The starting design is a nanobody modelled against a Holliday junction resolvase from Eubacteriales.

Target sequence: MDSREKGKRGERELAGVLRGYGYESRRGQQYCGADGSADVVGLPGIHIECKRVEKLNLYDAIEQSRHDACQNELPVVMHRKNRCEWLASMPLEYFIEIYREWQAGQELEGEQQCRTDGSSCTVKP

Starting nanobody: QVQLVESGGGLVQAGGSLRLSCAASGRTSGIFYMGWFRQAQGKEREFVATIIYEIDTKYYTNSVKGRFTISRDDATNTVYLQMNSLKPEDTAIYYCAALVPYEDEPDNPSEYDEYWGQGTQVTVSS

Folding the sequences together gives this model.
């Protein structure tokens, strides 16, 4: 299988994985008028560069994602080599933005879990 | 190769219930996810509910939370969608989908393929 076909199969696979997580994902459709630069679409607010390769130049891939991302999109590289799990890599500043939202959501989920469970509620410091 | 067969669709009054089934056959070891998507007339297909098999985690689209329940029976490789409190806007063709390893090594697969069923019609009248 040539490298272009392996790349296309990787993009289809990633789209399927994201569909399993509940997203309307597919290859190559743009939401902000870019000319087809996103490899996989379906995570609102995220620009995805998909790399299905055994040797990845991560910083080049991140820079590609930055350049191709629309305003208000977070640039992400989603990548996998054979017999490994899919990984998502992003510039640290954007990870911190996601982390703050996740942390806020954990506090709300903890409160909701306490009310739903009705028995014990452990809040980690 | 994996084949997915849906059943359980039909016509039901608003407020009623239906239970969809999707049976997977063929090479089904190492399923990553199985789940349900739907497509209403003139609309794009949308996510409804999935189970990620390894972590046994279920995801639902917001409009069906609290009304629909996805479940699985591993003995028969079947997933179910229990649809309660049905509304006219739930009318659609419901498709089963699965992401399954391409090769017979599910513990350490190189590639995955996605399979889709033929669809089953759900019609909710007011």
């Amino acid at each position: 299988m040539d490298s272009r076909e392996k790349g296309k199969r990787g993009e289809r696979e990633l789209a399927g994985v994201l569909r399993g997580y509940g997203y309307e994902s597919r290859r190559g459709q743009q939401y902000c008028g870019a000319d087809g630069s996103a490899d996989v679409v379906g995570l609102p607010g995220i620009h995805i560069e998909c790399k299905r390769v055994e040797k990845l130049n991560l910083y080049d891939a991140i820079e590609q994602s930055r350049h191709d991302a629309c305003q208000n999109e977070l640039p992400v590289v989603m990548h996998r080599k054979n017999r490994c799990e899919w990984l998502a890599s992003m510039p640290l500043e954007y990870f911190i933005e996601i982390y703050r939202e996740w942390q806020a959501g954990q506090e709300l989920e903890g409160e909701q879990q306490c009310r739903t469970d009705g028995s014990s509620c452990t809040v980690k410091p | 190769q994996v084949q997915l067969v849906e059943s359980g669709g039909g016509l039901v009054q608003a407020g009623g219930s239906l239970r969809l089934s999707c049976a997977a056959s063929g090479r089904t070891s190492g399923i990553f996810y199985m789940g349900w998507f739907r497509q209403a007339q003139g609309k794009e297909r949308e996510f409804v509910a999935t189970i990620i098999y390894e972590i046994d985690t279920k995801y639902y689209t917001n409009s069906v939370k609290g009304r629909f329940t996805i479940s699985r029976d591993d003995a028969t490789n079947t997933v179910y969608l229990q649809m309660n409190s049905l509304k006219p806007e739930d009318t659609a063709i419901y498709y089963c989908a699965a992401l399954v390893p391409y090769e017979d090594e599910p513990d350490n697969p190189s590639e995955y393929d996605e399979y889709w069923g033929q669809g089953t019609q759900v019609t909710v009248s007011s």

Numbering runs sequentially along each chain, not by an antibody scheme. The binder's CDR1 and CDR2 loops gather around a target helix at Val17 to Tyr21, while CDR3 reaches the target's Arg9, Arg19, Arg52, Arg80 and Arg83. All structures and outcomes here are computed, and none is confirmed by experiment. Mutations are always made in the binder, on the running best.

Is a mutant with leucine in place of Ile52, phenylalanine in place of Tyr59, aspartate in place of Tyr102 and asparagine in place of Tyr112 predicted to bind worse than the start? Yes, far worse. Ile52 and Tyr59 originally rest against target Tyr21, and Tyr112 against target Glu13. The mutant cannot be placed reliably, so the cause stays open.

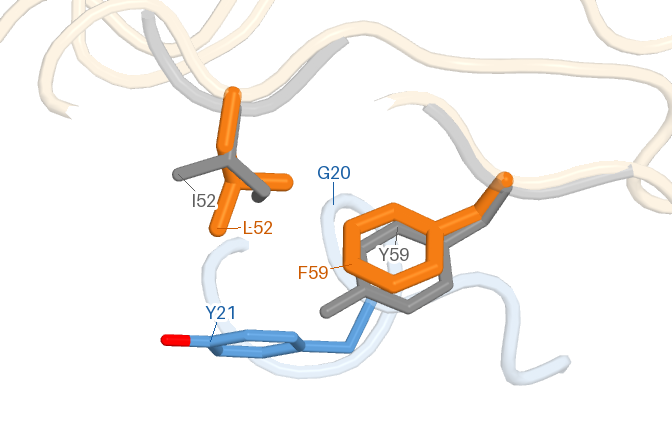
Leu52 and Phe59 overlaid on the earlier pose by target Gly20 and Tyr21, with old side chains gray, new ones orange and target residues blue. Only one of the repeated predictions is pictured each time, with dashes for its possible hydrogen bonds; the discussion ignores those that don't recur across predictions.

What do isoleucine in place of Glu103 and aspartate in place of Ser110 do to predicted binding? They impair it severely. Glu103 only grazes target Arg83, while Ser110 makes backbone hydrogen bonds to target Arg52 and Arg80. An acid would seem to suit those arginines, yet no dependable pose emerges, and the contacts do not explain why.

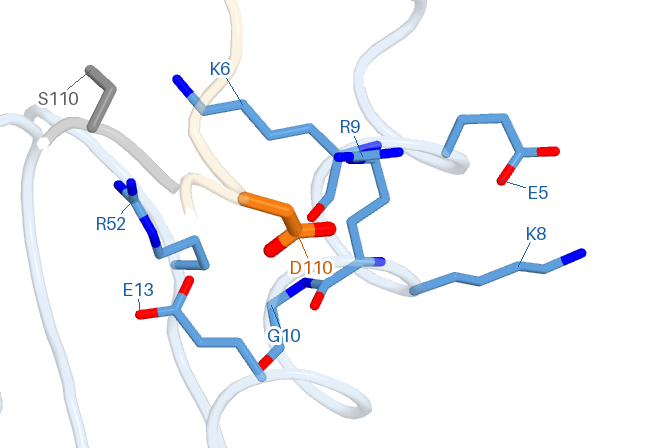
Asp110 overlaid on the earlier pose, with target Lys6, Arg9 and Arg52.

Say we put histidine in place of Tyr33, asparagine in place of Ser110, serine in place of Tyr112 and lysine in place of Glu114. Gain, loss or no real change? A large predicted loss, with no settled pose. Lysine reverses the charge that pairs Glu114 with target Arg19, one plausible cause among several.

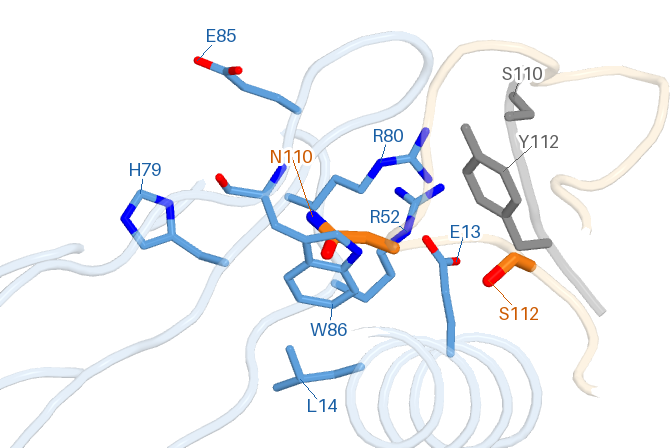
Asn110 and Ser112 overlaid on the earlier pose, with target Glu13, Arg52 and Arg80.

True or false: tryptophan in place of Tyr33, aspartate in place of Glu105, glycine in place of Asn108 and phenylalanine in place of Tyr112 weaken predicted binding? True, greatly. Trp33 gains a hydrogen bond to the target's Gly16 backbone, and Phe112 lies against target Arg12 and Glu13. However, positions 105 and 108 release target Arg83, the pose shifts, and the binder's Phe32, Phe37 and Phe47 lose contacts.

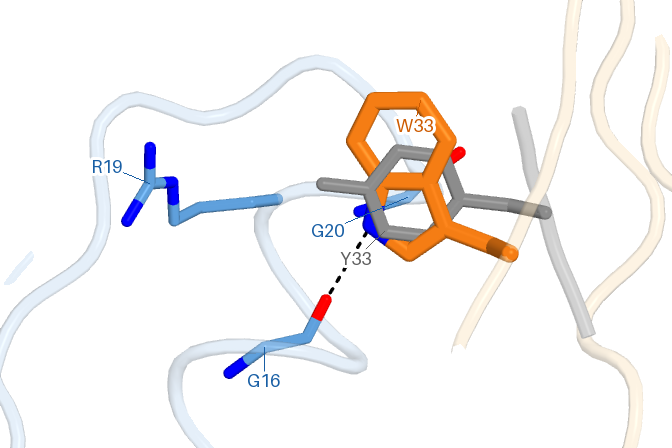
Trp33 with target Gly16, Arg19 and Gly20.

Is predicted binding worse with glycine in place of Asn108 and glutamate in place of Pro109? Yes, much worse, and the placement is uncertain. The original pair touches target Arg83 and Arg80. Adding glycine while removing proline may leave CDR3 too flexible here.

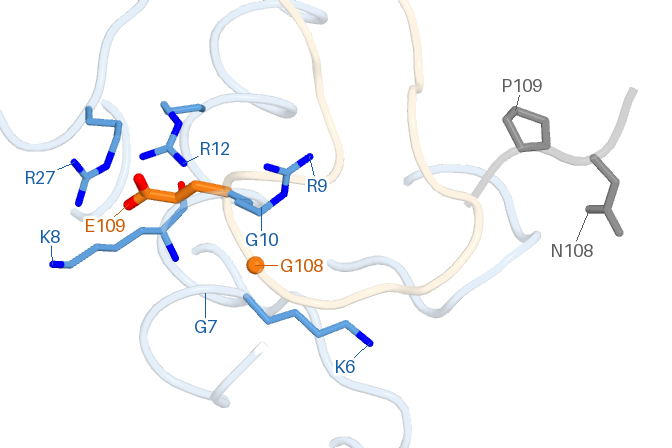
Gly108 and Glu109 overlaid on the earlier pose, with target Lys6, Arg9 and Arg12.

What happens when tryptophan in place of Tyr33 and serine in place of Glu54 join glycine in place of Asn108 and glutamate in place of Pro109? Predicted binding stays about level with the start. Trp33 bonds to the target's Gly16 backbone and Glu109 forms a salt bridge with target Arg9, perhaps offsetting contacts lost elsewhere. Position 54 has no lasting contact, so tryptophan is the likelier reason this mutant outdoes the previous one.

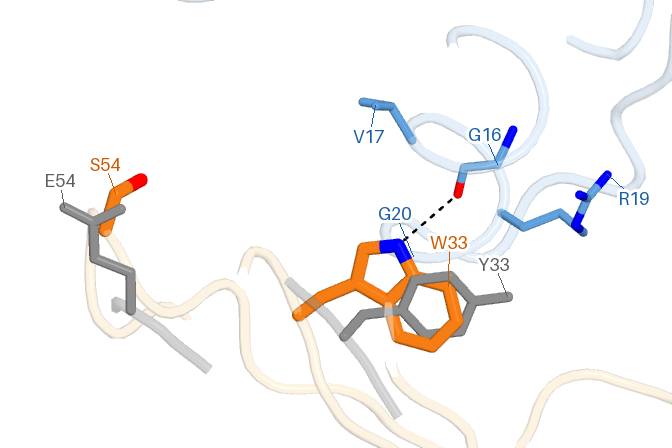
Trp33 and Ser54 with target Gly16, Arg19 and Gly20.

Suppose we put phenylalanine in place of Tyr59, methionine in place of Leu99, aspartate in place of Glu111 and lysine in place of Glu114. Gain, loss or neither? A steep predicted loss, without a trustworthy pose. Shortening one glutamate and reversing the other's charge may disrupt their salt bridges to target Arg9 and Arg19.

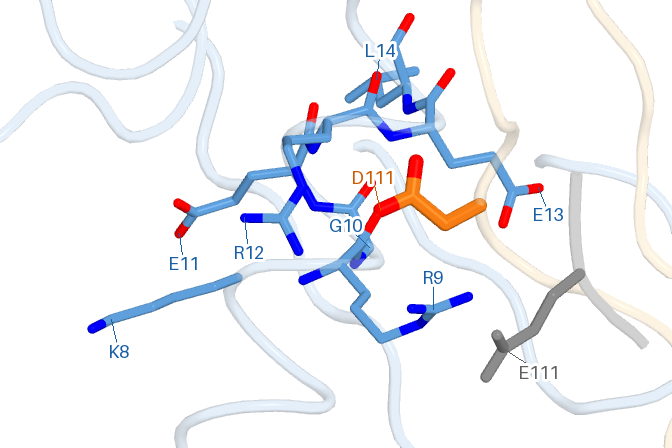
Asp111 overlaid on the earlier pose, with target Arg9, Arg12 and Glu13.

True or false: isoleucine in place of Thr50 and histidine in place of Tyr59 loosen predicted binding? True, by a wide margin, and no clear pose remains. Thr50 hydrogen-bonds to the target's Gly20 backbone, which isoleucine's side chain cannot do. Histidine may also cover target Tyr21 less well.

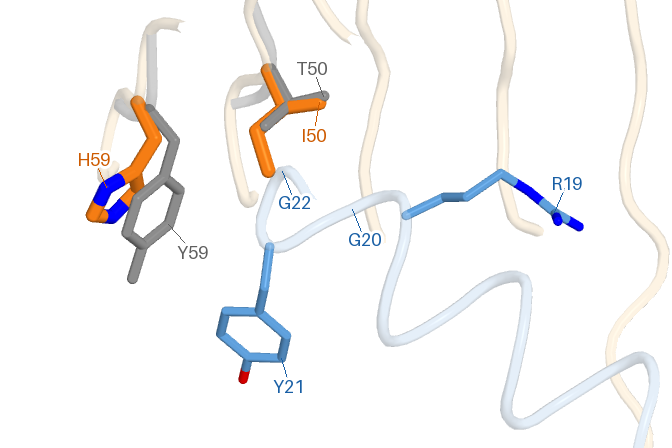
Ile50 and His59 overlaid on the earlier pose, with target Gly20 and Tyr21.

Is the binder expected to be worse with asparagine in place of Tyr33, arginine in place of Tyr59, phenylalanine in place of Tyr102 and arginine in place of Ser110? Yes, far worse, with its position unresolved. Aromatic rings that lay on the target helix are gone, and target Arg52 and Arg80 may repel a positive charge at 110.

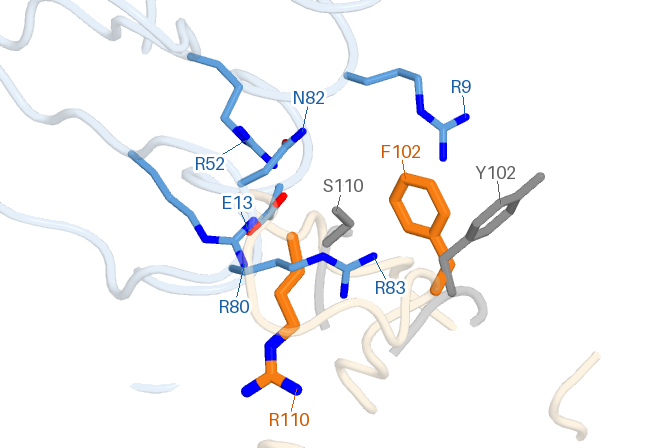
Arg110 and Phe102 overlaid on the earlier pose, with target Arg9, Arg52 and Arg80.

What comes of asparagine in place of Phe32, methionine in place of Tyr33, asparagine in place of Ser110 and tryptophan in place of Glu111? Predicted binding falls sharply, and the pose is unreliable. The mutant gives up Phe32's ring against target Val17 and Tyr21 and the acid facing target Arg9, and either could matter.

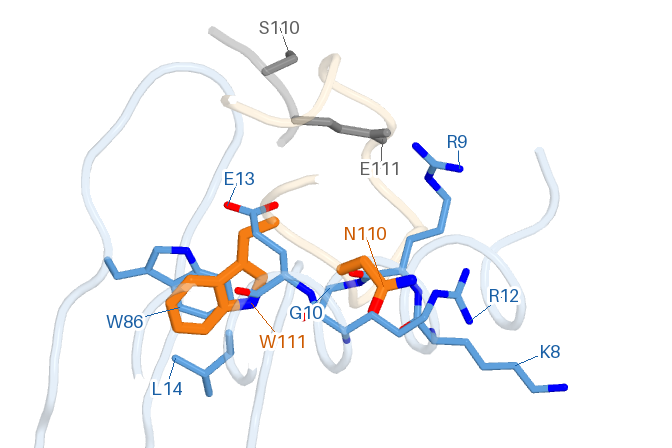
Trp111 and Asn110 overlaid on the earlier pose, with target Arg9, Glu13 and Trp86.

Say we put just tryptophan in place of Tyr33 and glycine in place of Asn108. Gain, loss or no real change? No real predicted change, so the start remains the running best. Trp33 adds its bond to target Gly16, while contacts with target Tyr21, Glu24 and Arg83 dwindle. The earlier loss with Asp105 and Phe112 added to this pair therefore points to one or both of them.

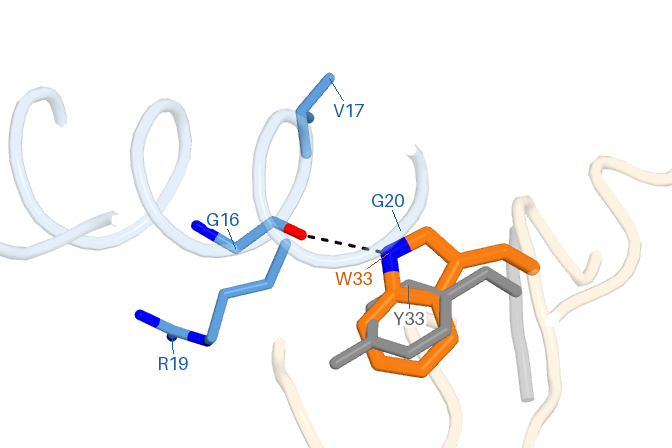
Trp33 with target Gly16, Val17, Arg19 and Gly20.

True or false: tryptophan in place of Tyr33, isoleucine in place of Glu103, glycine in place of Asn108 and aspartate in place of Ser110 weaken predicted binding? False; it tightens, and all four carry forward in the new running best. Asp110 adds salt bridges to target Arg52 and Arg80 and nestles against target Asn82 and Arg83, while Gly108's backbone bonds to that same Arg83. The mutations at 103 and 110 do badly by themselves, so Trp33 and Gly108 may help seat the acid.

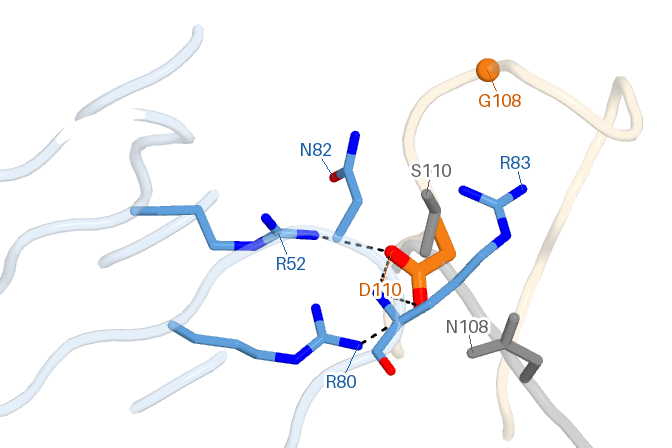
Asp110 and Gly108 with target Arg52, Arg80, Asn82 and Arg83.

Is predicted binding worse than in this running best with leucine in place of Tyr102, glutamate in place of Pro106, threonine in place of Asp107 and glutamate in place of Pro109? Yes, far worse, with no convincing placement. Pro106 supplies a backbone hydrogen bond to target Arg83, and removing both prolines may slacken the loop.

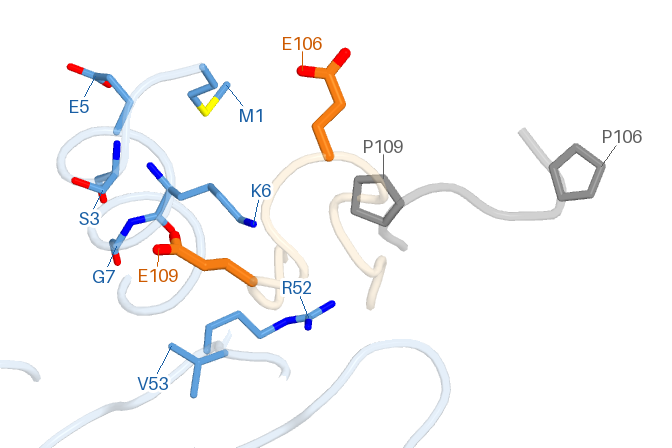
Glu106 and Glu109 overlaid on the earlier pose, with target Met1, Lys6 and Arg52.

What is the effect of phenylalanine in place of Trp33, valine in place of Leu99, proline in place of Asp107 and arginine in place of Tyr112? Predicted binding suffers badly, leaving the pose in doubt. Phenylalanine lacks tryptophan's hydrogen-bond donor for target Gly16, and valine may fall short of target Gly16 and Val17, though neither is tested alone.

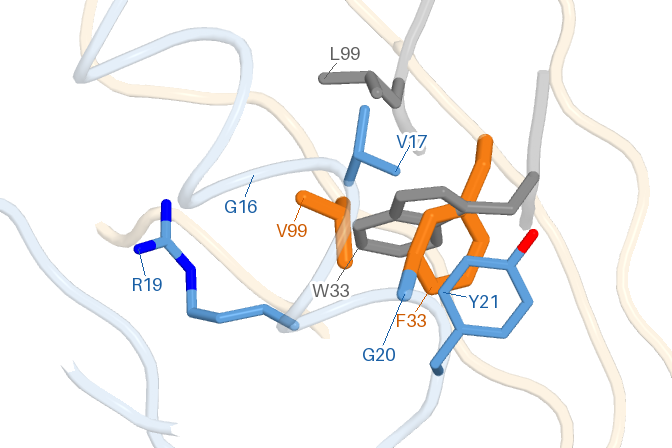
Phe33 and Val99 with target Gly16, Val17 and Arg19.

Suppose we put aspartate in place of Ser29 and serine in place of Asp110. Gain, loss or neither? A predicted loss. Serine holds a backbone bond to target Arg80 but forfeits the salt bridges. Position 29 makes no stable contact either way, which suggests that Asp110 is what matters.

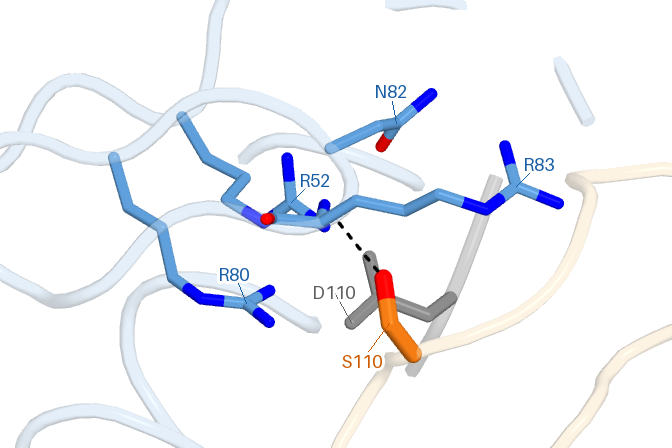
Serine in place of Asp110, with target Arg52, Arg80 and Arg83.

True or false: phenylalanine in place of both Asp110 and Tyr112 makes predicted binding less tight? True, much less, and no firm pose is found. An uncharged ring at 110 cannot form the salt bridges to target Arg52 and Arg80, although Phe112 may share the blame.

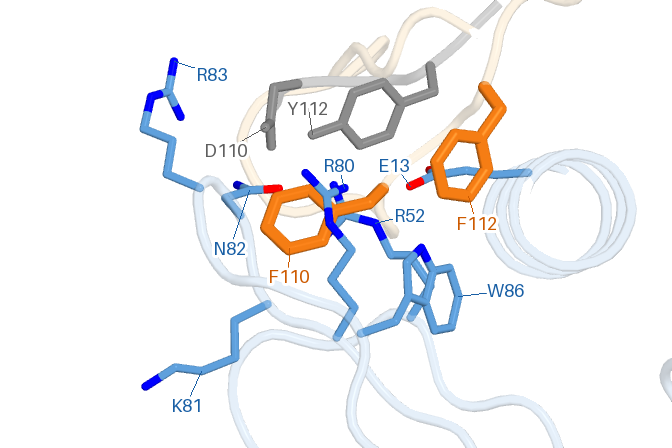
Phe110 and Phe112 overlaid on the earlier pose, with target Glu13, Arg52 and Arg80.

Is the binder worse with tyrosine in place of Pro109 and methionine in place of Tyr112, by prediction? No, it is predicted to bind better and becomes the running best. Where proline only brushes target Asn82 and Arg83, tyrosine reaches target Met1 and Lys6. Met112 stays against target Glu13 and adds a backbone hydrogen bond to it. Together these apparently outweigh Gly108's lost bond to target Arg83.

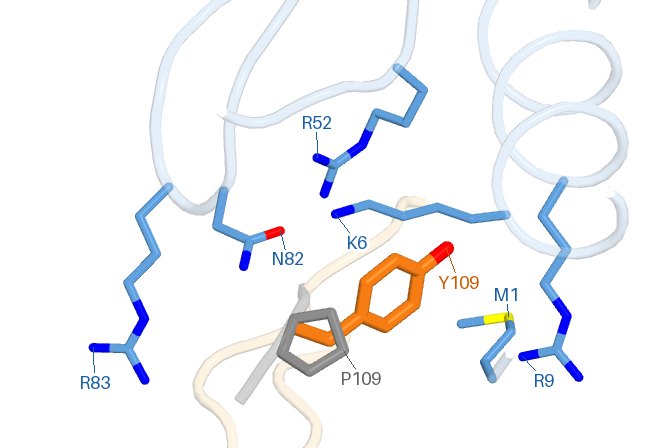
Tyr109 with target Met1, Lys6, Asn82 and Arg83.

What do glutamine in place of Phe32 and arginine in place of Met34 do to predicted binding? They impair it heavily. Position 32 leaves target Val17, Trp33 slips off target Arg19, and Met112 loses its bond to target Glu13. Position 34 usually points into a nanobody's core, so arginine there may also distort CDR1.

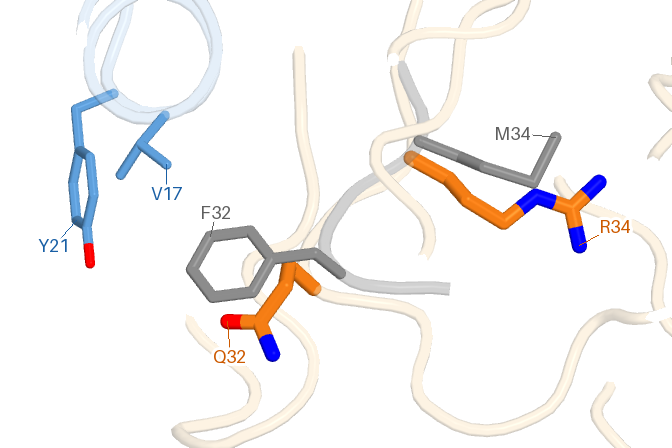
Gln32 and Arg34 with target Val17 and Tyr21.

The best design overall carries Trp33, Ile103, Gly108, Tyr109, Asp110 and Met112. Its interface is confidently modelled, and it is predicted to bind far better than the start.

Final nanobody: QVQLVESGGGLVQAGGSLRLSCAASGRTSGIFWMGWFRQAQGKEREFVATIIYEIDTKYYTNSVKGRFTISRDDATNTVYLQMNSLKPEDTAIYYCAALVPYIDEPDGYDEMDEYWGQGTQVTVSS

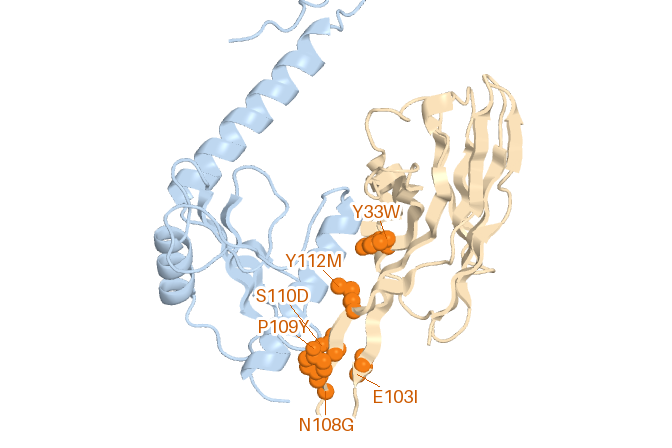
The final complex, with the target pale blue, the binder pale orange and side chains that differ from the start as orange spheres.

The predictions favor a binder that covers the target's helix and meets its arginines with acids. On the helix, that means aromatic or hydrophobic side chains at binder positions 32, 33, 52, 59 and 99, with Trp33 and Thr50 bonding to the target backbone. In CDR3, it means Glu111 facing target Arg9, Glu114 facing target Arg19, and Asp110 engaging target Arg52 and Arg80, a gain seen only alongside Trp33 and Gly108. Tyr109 and Met112 are favored as a pair. The predictions argue against positive or bulky replacements for those acids, polar substitutes for the helix-facing rings, and loss of the Thr50 hydroxyl, though each warning comes from mutants with more than one change.